Design review of a minibinder against a receptor protein

The target was a receptor protein, possibly a single domain of it, with this sequence: MDRIITDLLNYAMDHNINLMITRELSPYTPSAVDTQRRSIVFNANWHNEKQLAFSLAHEIGHILNGDSSIEPLYFTPNKAKLEHGANALAIKMLIPFYLEDKEKSHIKAYDFMEGFGIPPYLEDVVMEAIRNY

Its binding site spanned several strands, the neighboring loops and a helical patch bearing histidines and charged residues. The starting binder was a 71-residue minibinder: MTDEEIDKLLDDFKVDEIKGIYDIFDQYLENFKKEGFPLNIILDPPPDANPTIEDAKKILKNFIIQYLAAQ

Its second helix lay against target Pro72 and Tyr74, its short strand paired with target Val33, and the following loop ran past target Pro30 and Trp46. Its third helix stretched from the target loop around Leu25 across the target's strands. All structures and binding effects here were model predictions, and experiments might show otherwise. Each round was built on and compared with the current lead, initially the starting design.

Round 1. Swapping tyrosine 22 to phenylalanine, in the second helix, was predicted to be severely damaging. The tyrosine had rested against target Tyr74, and the variant could not be placed reliably on the target. Only a hydroxyl was removed, which suggested that it mattered, but the starting contacts did not show why.

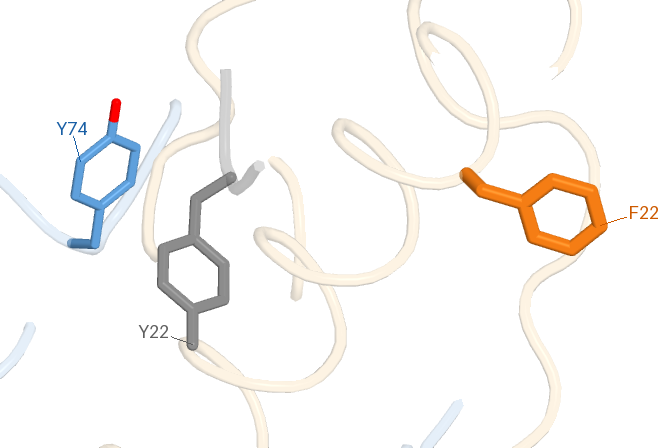
Tyrosine 22 to phenylalanine, overlaid on the earlier pose, with the old side chain gray, the new one orange and target Tyr74 blue. Here and below, any dashes link polar atoms that lie close in one sampled model; only those that persist from model to model count as bonds in the text.

Round 2. With aspartate 55 to tyrosine and alanine 70 to glutamine, both in the third helix, the modelled interaction got much weaker. Binder Asp55 had hydrogen-bonded to target Ser26 and Thr29 while touching Leu25, whereas binder Ala70 only grazed target Arg37. No dependable complex emerged. A bulky ring probably suited that polar loop poorly, though neither swap was tested alone.

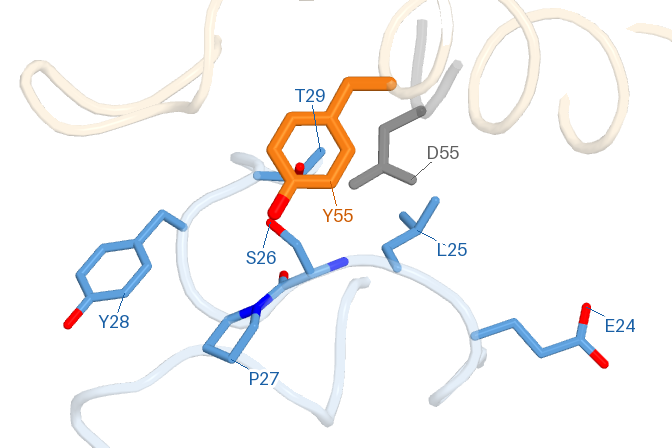
Aspartate 55 to tyrosine, overlaid on the earlier pose beside target Leu25, Ser26 and Thr29.

Round 3. After a swap of alanine 49 to phenylalanine, in the loop following the strand, the binder was predicted to bind far more weakly. The alanine's methyl group had sat against target Pro30, and the variant's position was uncertain. The likely reading was that this close approach left too little room for an aromatic ring.

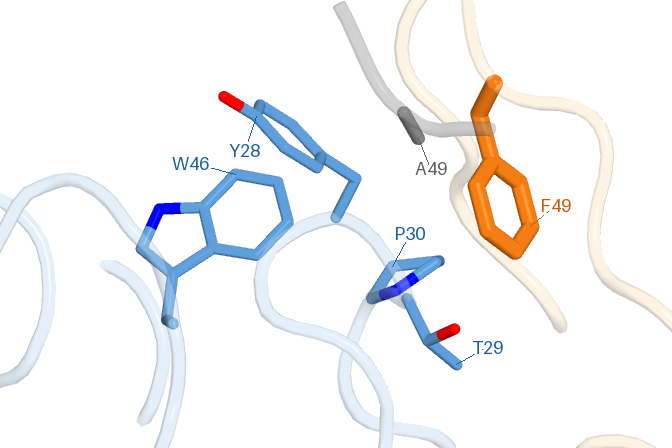
Alanine 49 to phenylalanine, with target Tyr28, Thr29, Pro30 and Trp46.

Round 4. Aspartate 55 to tyrosine, now paired with lysine 58 to glycine, greatly weakened the modelled interaction. Binder Lys58 had lain along target Leu25 and hydrogen-bonded to the backbone of target Glu24, so both swaps removed side chains that held the same loop. No reliable arrangement was found. Glycine may also have loosened the third helix, but its share could not be separated.

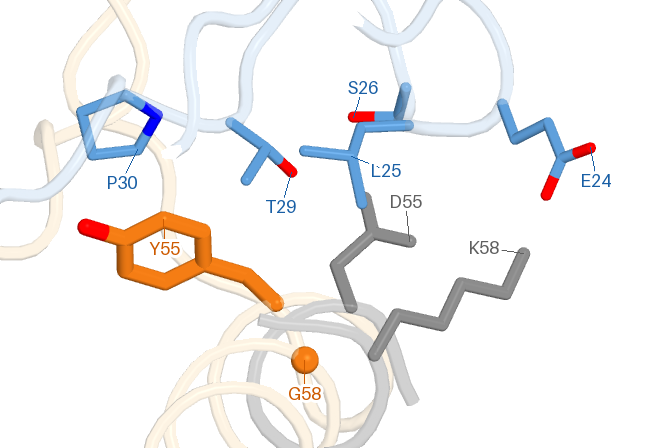
Aspartate 55 to tyrosine and lysine 58 to glycine, overlaid on the earlier pose near target Glu24, Leu25, Ser26 and Thr29.

Round 5. Alanine 49 to leucine in the loop and isoleucine 59 to methionine in the third helix were together predicted to be very damaging. The leucine met target Trp46 instead of Pro30, while the methionine kept target Leu25 and added Ala32. Elsewhere, binder Asn40 lost its backbone hydrogen bond with target Thr35, and binder Asp48 no longer leaned on target Trp46. The larger side chains may have nudged the binder's loops out of position.

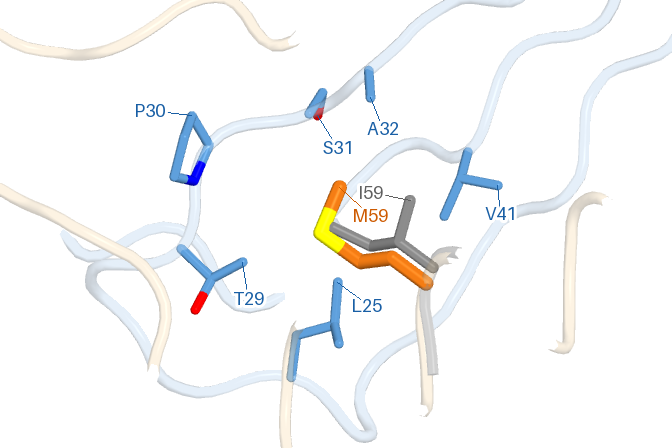
Isoleucine 59 to methionine, with target Leu25, Thr29, Ala32 and Val41.

Round 6. The modelled interaction became far weaker with leucine 39 to arginine, just before the strand, and isoleucine 42 to lysine, within it. Binder Leu39 had only brushed target Asp34, but binder Ile42 had paired backbones with target Val33 and contacted His62 and Asp67. Neither new residue held a consistent contact. Disrupted strand pairing seemed the likelier cause, although the swaps were not separated.

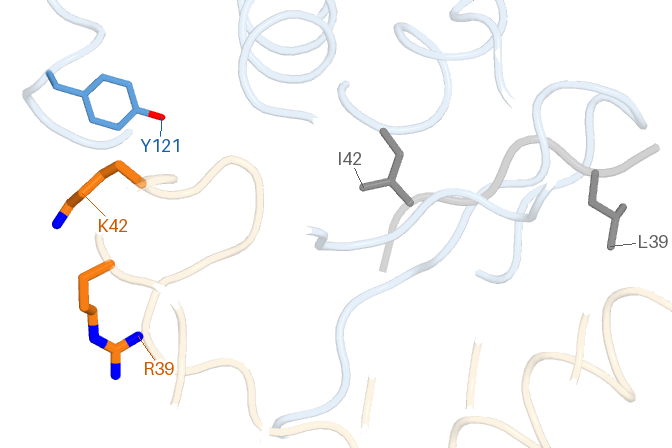
Isoleucine 42 to lysine and leucine 39 to arginine, with the old binder overlaid on the new pose and target Tyr121 drawn.

Round 7. A variant combining proline 45 to aspartate with alanine 49 to leucine was predicted to bind much more weakly. Both original loop residues had been near target Pro30, the proline only lightly touching it and target Lys79. The variant had no trustworthy placement. Added loop flexibility or crowding at binder position 49 could have been responsible, the latter fitting rounds 3 and 5.

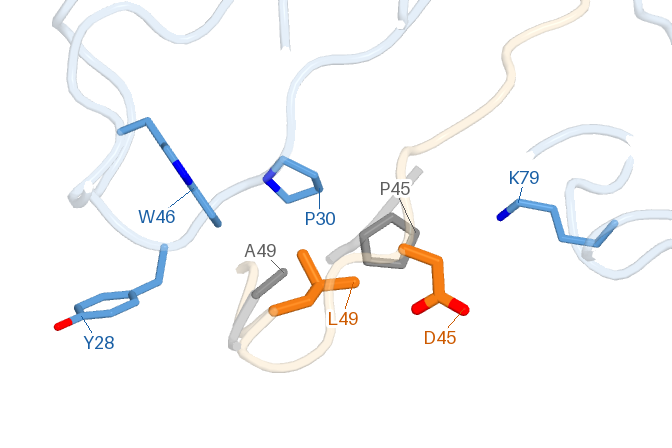
Alanine 49 to leucine and proline 45 to aspartate, with target Tyr28, Pro30, Trp46 and Lys79.

Round 8. Asparagine 40 to serine, in the loop entering the strand, was predicted to be tolerated, with essentially no change. The backbone hydrogen bond with target Thr35 survived, and the residue traded contact with target Ser68 for contact and a hydrogen bond with target Gln36. Either small polar side chain apparently served. The swap was not carried forward.

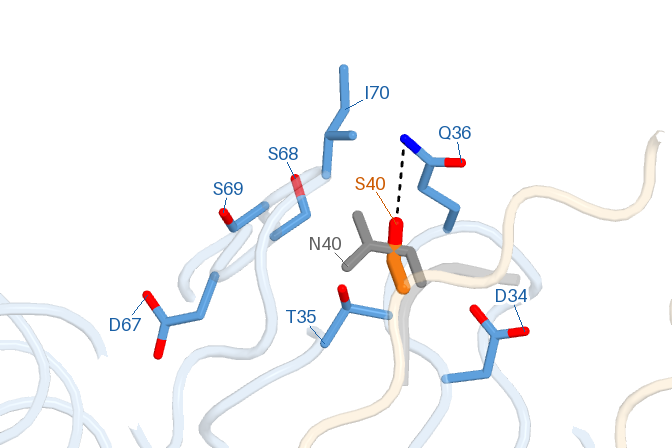
Asparagine 40 to serine, with target Thr35, Gln36 and Ser68.

Round 9. Swapping aspartate 48 to leucine and phenylalanine 63 to proline made the modelled interaction much weaker. In the loop, binder Asp48 had touched target Trp46 and hydrogen-bonded to His47. In the third helix, binder Phe63 had covered the target strands from Ala32 to Asp34 and Ser39 to Val41. The complex could not be modelled with confidence. Proline would remove that broad cover and could distort the helix, though the loop swap may also have contributed.

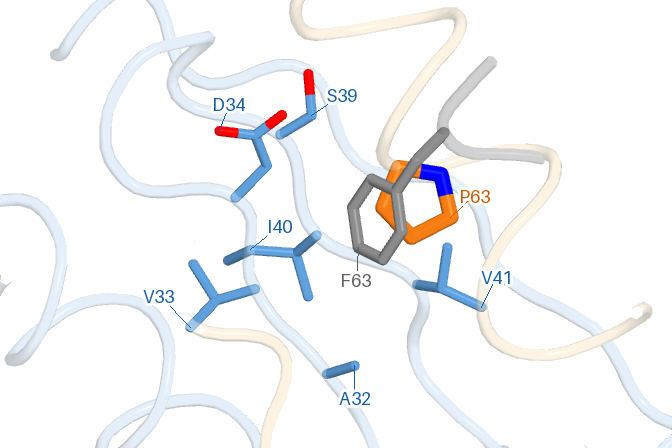
Phenylalanine 63 to proline, overlaid on the earlier pose against target Ala32 to Asp34 and Ser39 to Val41.

Round 10. Isoleucine 42 to valine with aspartate 55 to lysine was predicted to be highly damaging. No clear binding position remained. Valine shortened the strand side chain that had reached target His62 and Asp67, and lysine could not accept hydrogen bonds from target Ser26 and Thr29 as aspartate could. Either change might have accounted for the loss.

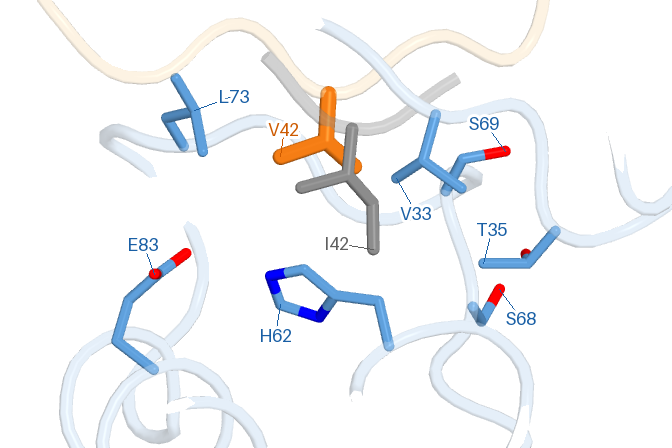
Isoleucine 42 to valine, with target Val33, Thr35 and His62.

Round 11. With the single swap of aspartate 48 to isoleucine, the binder was predicted to bind far more weakly. The isoleucine merely skimmed target His47, without the aspartate's hydrogen bond or its contact with target Trp46. Binder Pro46 also left that tryptophan, and binder Asn40 lost its backbone bond to target Thr35. New contacts with target Gln36, Lys79 and Glu83 did not compensate, suggesting that the aspartate helped seat the whole loop.

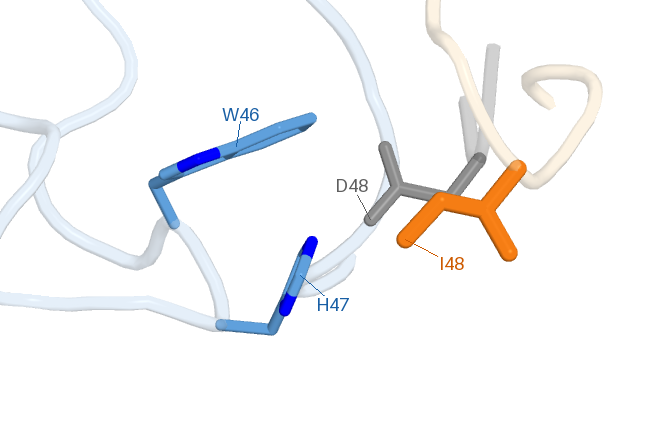
Aspartate 48 to isoleucine, with target Trp46 and His47.

Round 12. Leucine 43 to methionine in the strand, together with aspartate 55 to glutamate, sharply weakened the modelled interaction. The methionine still touched target Pro30, and the glutamate kept hydrogen bonds to target Thr29 and the Ser26 backbone, losing the one to the serine's side chain. Further off, binder Tyr22 parted from target Tyr74 and binder Pro51 from target Thr29, while other contacts formed. The longer side chains may have shifted the binder, but these changes explained so large a drop only partly.

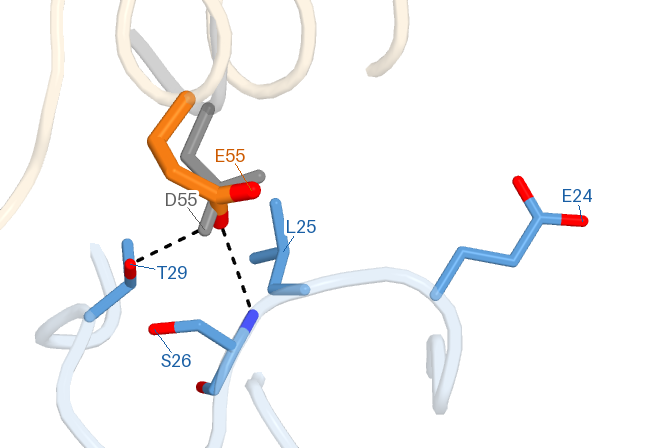
Aspartate 55 to glutamate, with target Glu24, Leu25, Ser26 and Thr29.

Round 13. The pairing of isoleucine 42 to alanine and proline 51 to aspartate was predicted to be strongly damaging. Binder Pro51, in the loop, had nestled against target Thr29 and Pro30, and the variant could not be positioned with any certainty. Both swaps removed nonpolar surface from the interface, a plausible cause that could not be assigned to either alone.

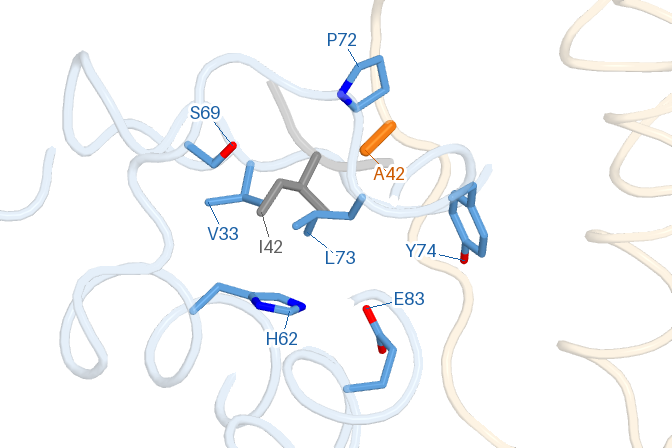
Isoleucine 42 to alanine, with target Val33, His62 and Leu73.

Round 14. The modelled interaction got far weaker on swapping isoleucine 59 to aspartate. The isoleucine had made a hydrophobic contact from the third helix to target Leu25, and the variant gave no convincing complex. Burying a charge beside that leucine was probably costly.

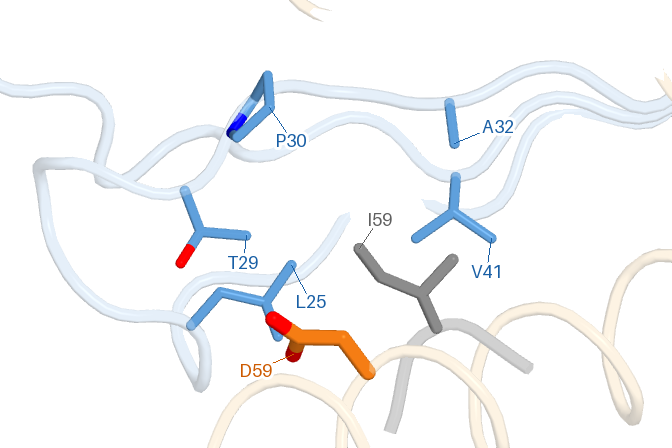
Isoleucine 59 to aspartate, overlaid on the earlier pose near target Leu25, Ala32 and Val41.

Round 15. With isoleucine 41 to valine in the strand and asparagine 62 to methionine in the third helix, the binder was predicted to bind more tightly. The valine kept the contact with target Asp34. Where the asparagine had touched only target Val41, the methionine also reached target Met20 and Thr22. Binder Phe63 gained target Met20, and binder Gln66 exchanged its hydrogen bond to target Ser39 for contact with Asn18 and Met20. Wider nonpolar coverage of the strands was the likely benefit, though neither swap was isolated. Both were kept, and this variant became the current lead.

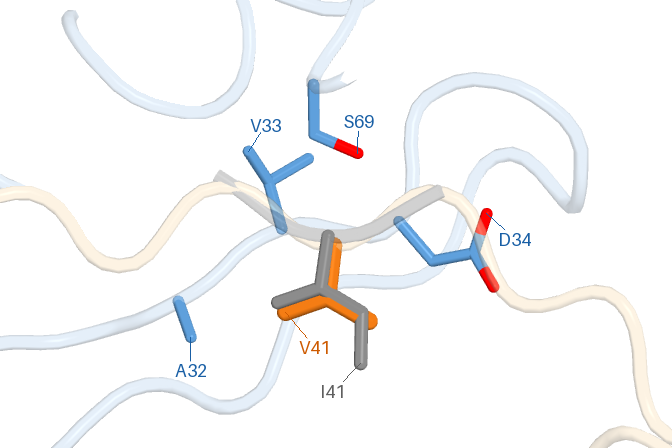
Isoleucine 41 to valine, with target Ala32, Val33, Asp34 and Ser69.

Round 16. Glutamine 66 to methionine, a turn further along the third helix, was predicted to be advantageous over the current lead. The methionine retained target Asn18 and Met20 and added Leu19 and Ser39, although binder Phe63 lost its contact with target Met20. A flexible nonpolar side chain seemed to fit this strand surface better than an amide, and the swap was carried forward.

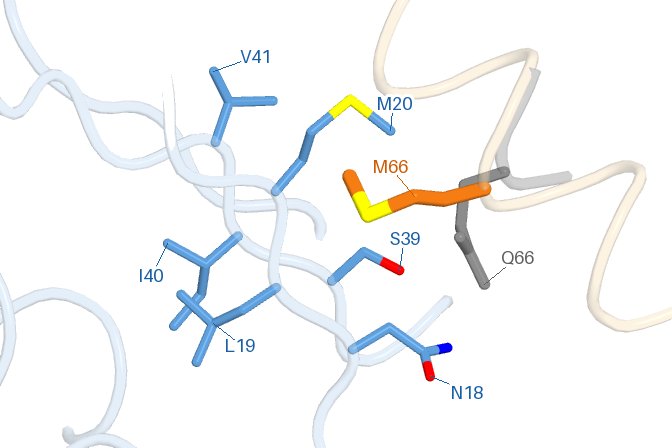
Glutamine 66 to methionine, with target Asn18, Leu19, Met20 and Ser39.

The best design overall combined isoleucine 41 to valine, asparagine 62 to methionine and glutamine 66 to methionine, and was predicted to bind far more tightly than the start: MTDEEIDKLLDDFKVDEIKGIYDIFDQYLENFKKEGFPLNVILDPPPDANPTIEDAKKILKMFIIMYLAAQ

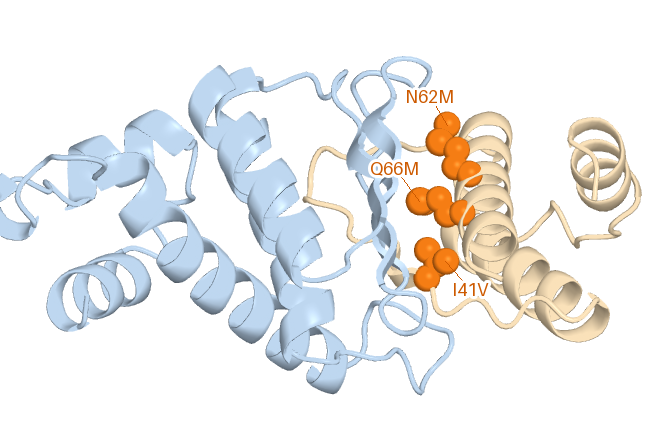
The whole final complex, with the target pale blue, the binder pale orange and the side chains that differ from the start as orange spheres.

The predictions favored a binder whose third helix offered a nonpolar face: Met62 and Met66 over the strands around target Met20, Phe63 across target Ala32 and Val41, and Ile59 against target Leu25. At the target's loops they favored short hydrogen-bond acceptors, with binder Asp55 at target Ser26 and Thr29 and binder Asp48 at target His47. They also favored a small residue at binder position 49 and tyrosine at 22, while position 40 accepted asparagine or serine.

The best design retained binder Ile42, paired with target Val33, although the evidence for it, as for binder Asp55, Met62 and Phe63, came only from double swaps. Binder Asp44 linked target His58, His62 and Lys79 but was never varied. The changes to avoid, by these predictions, were bulk at binder position 49, charge at 59, a hydrophobic residue at 48 and loss of the hydroxyl at 22, and less certainly any replacement of Ile42 or Asp55, or glycine or proline within the third helix.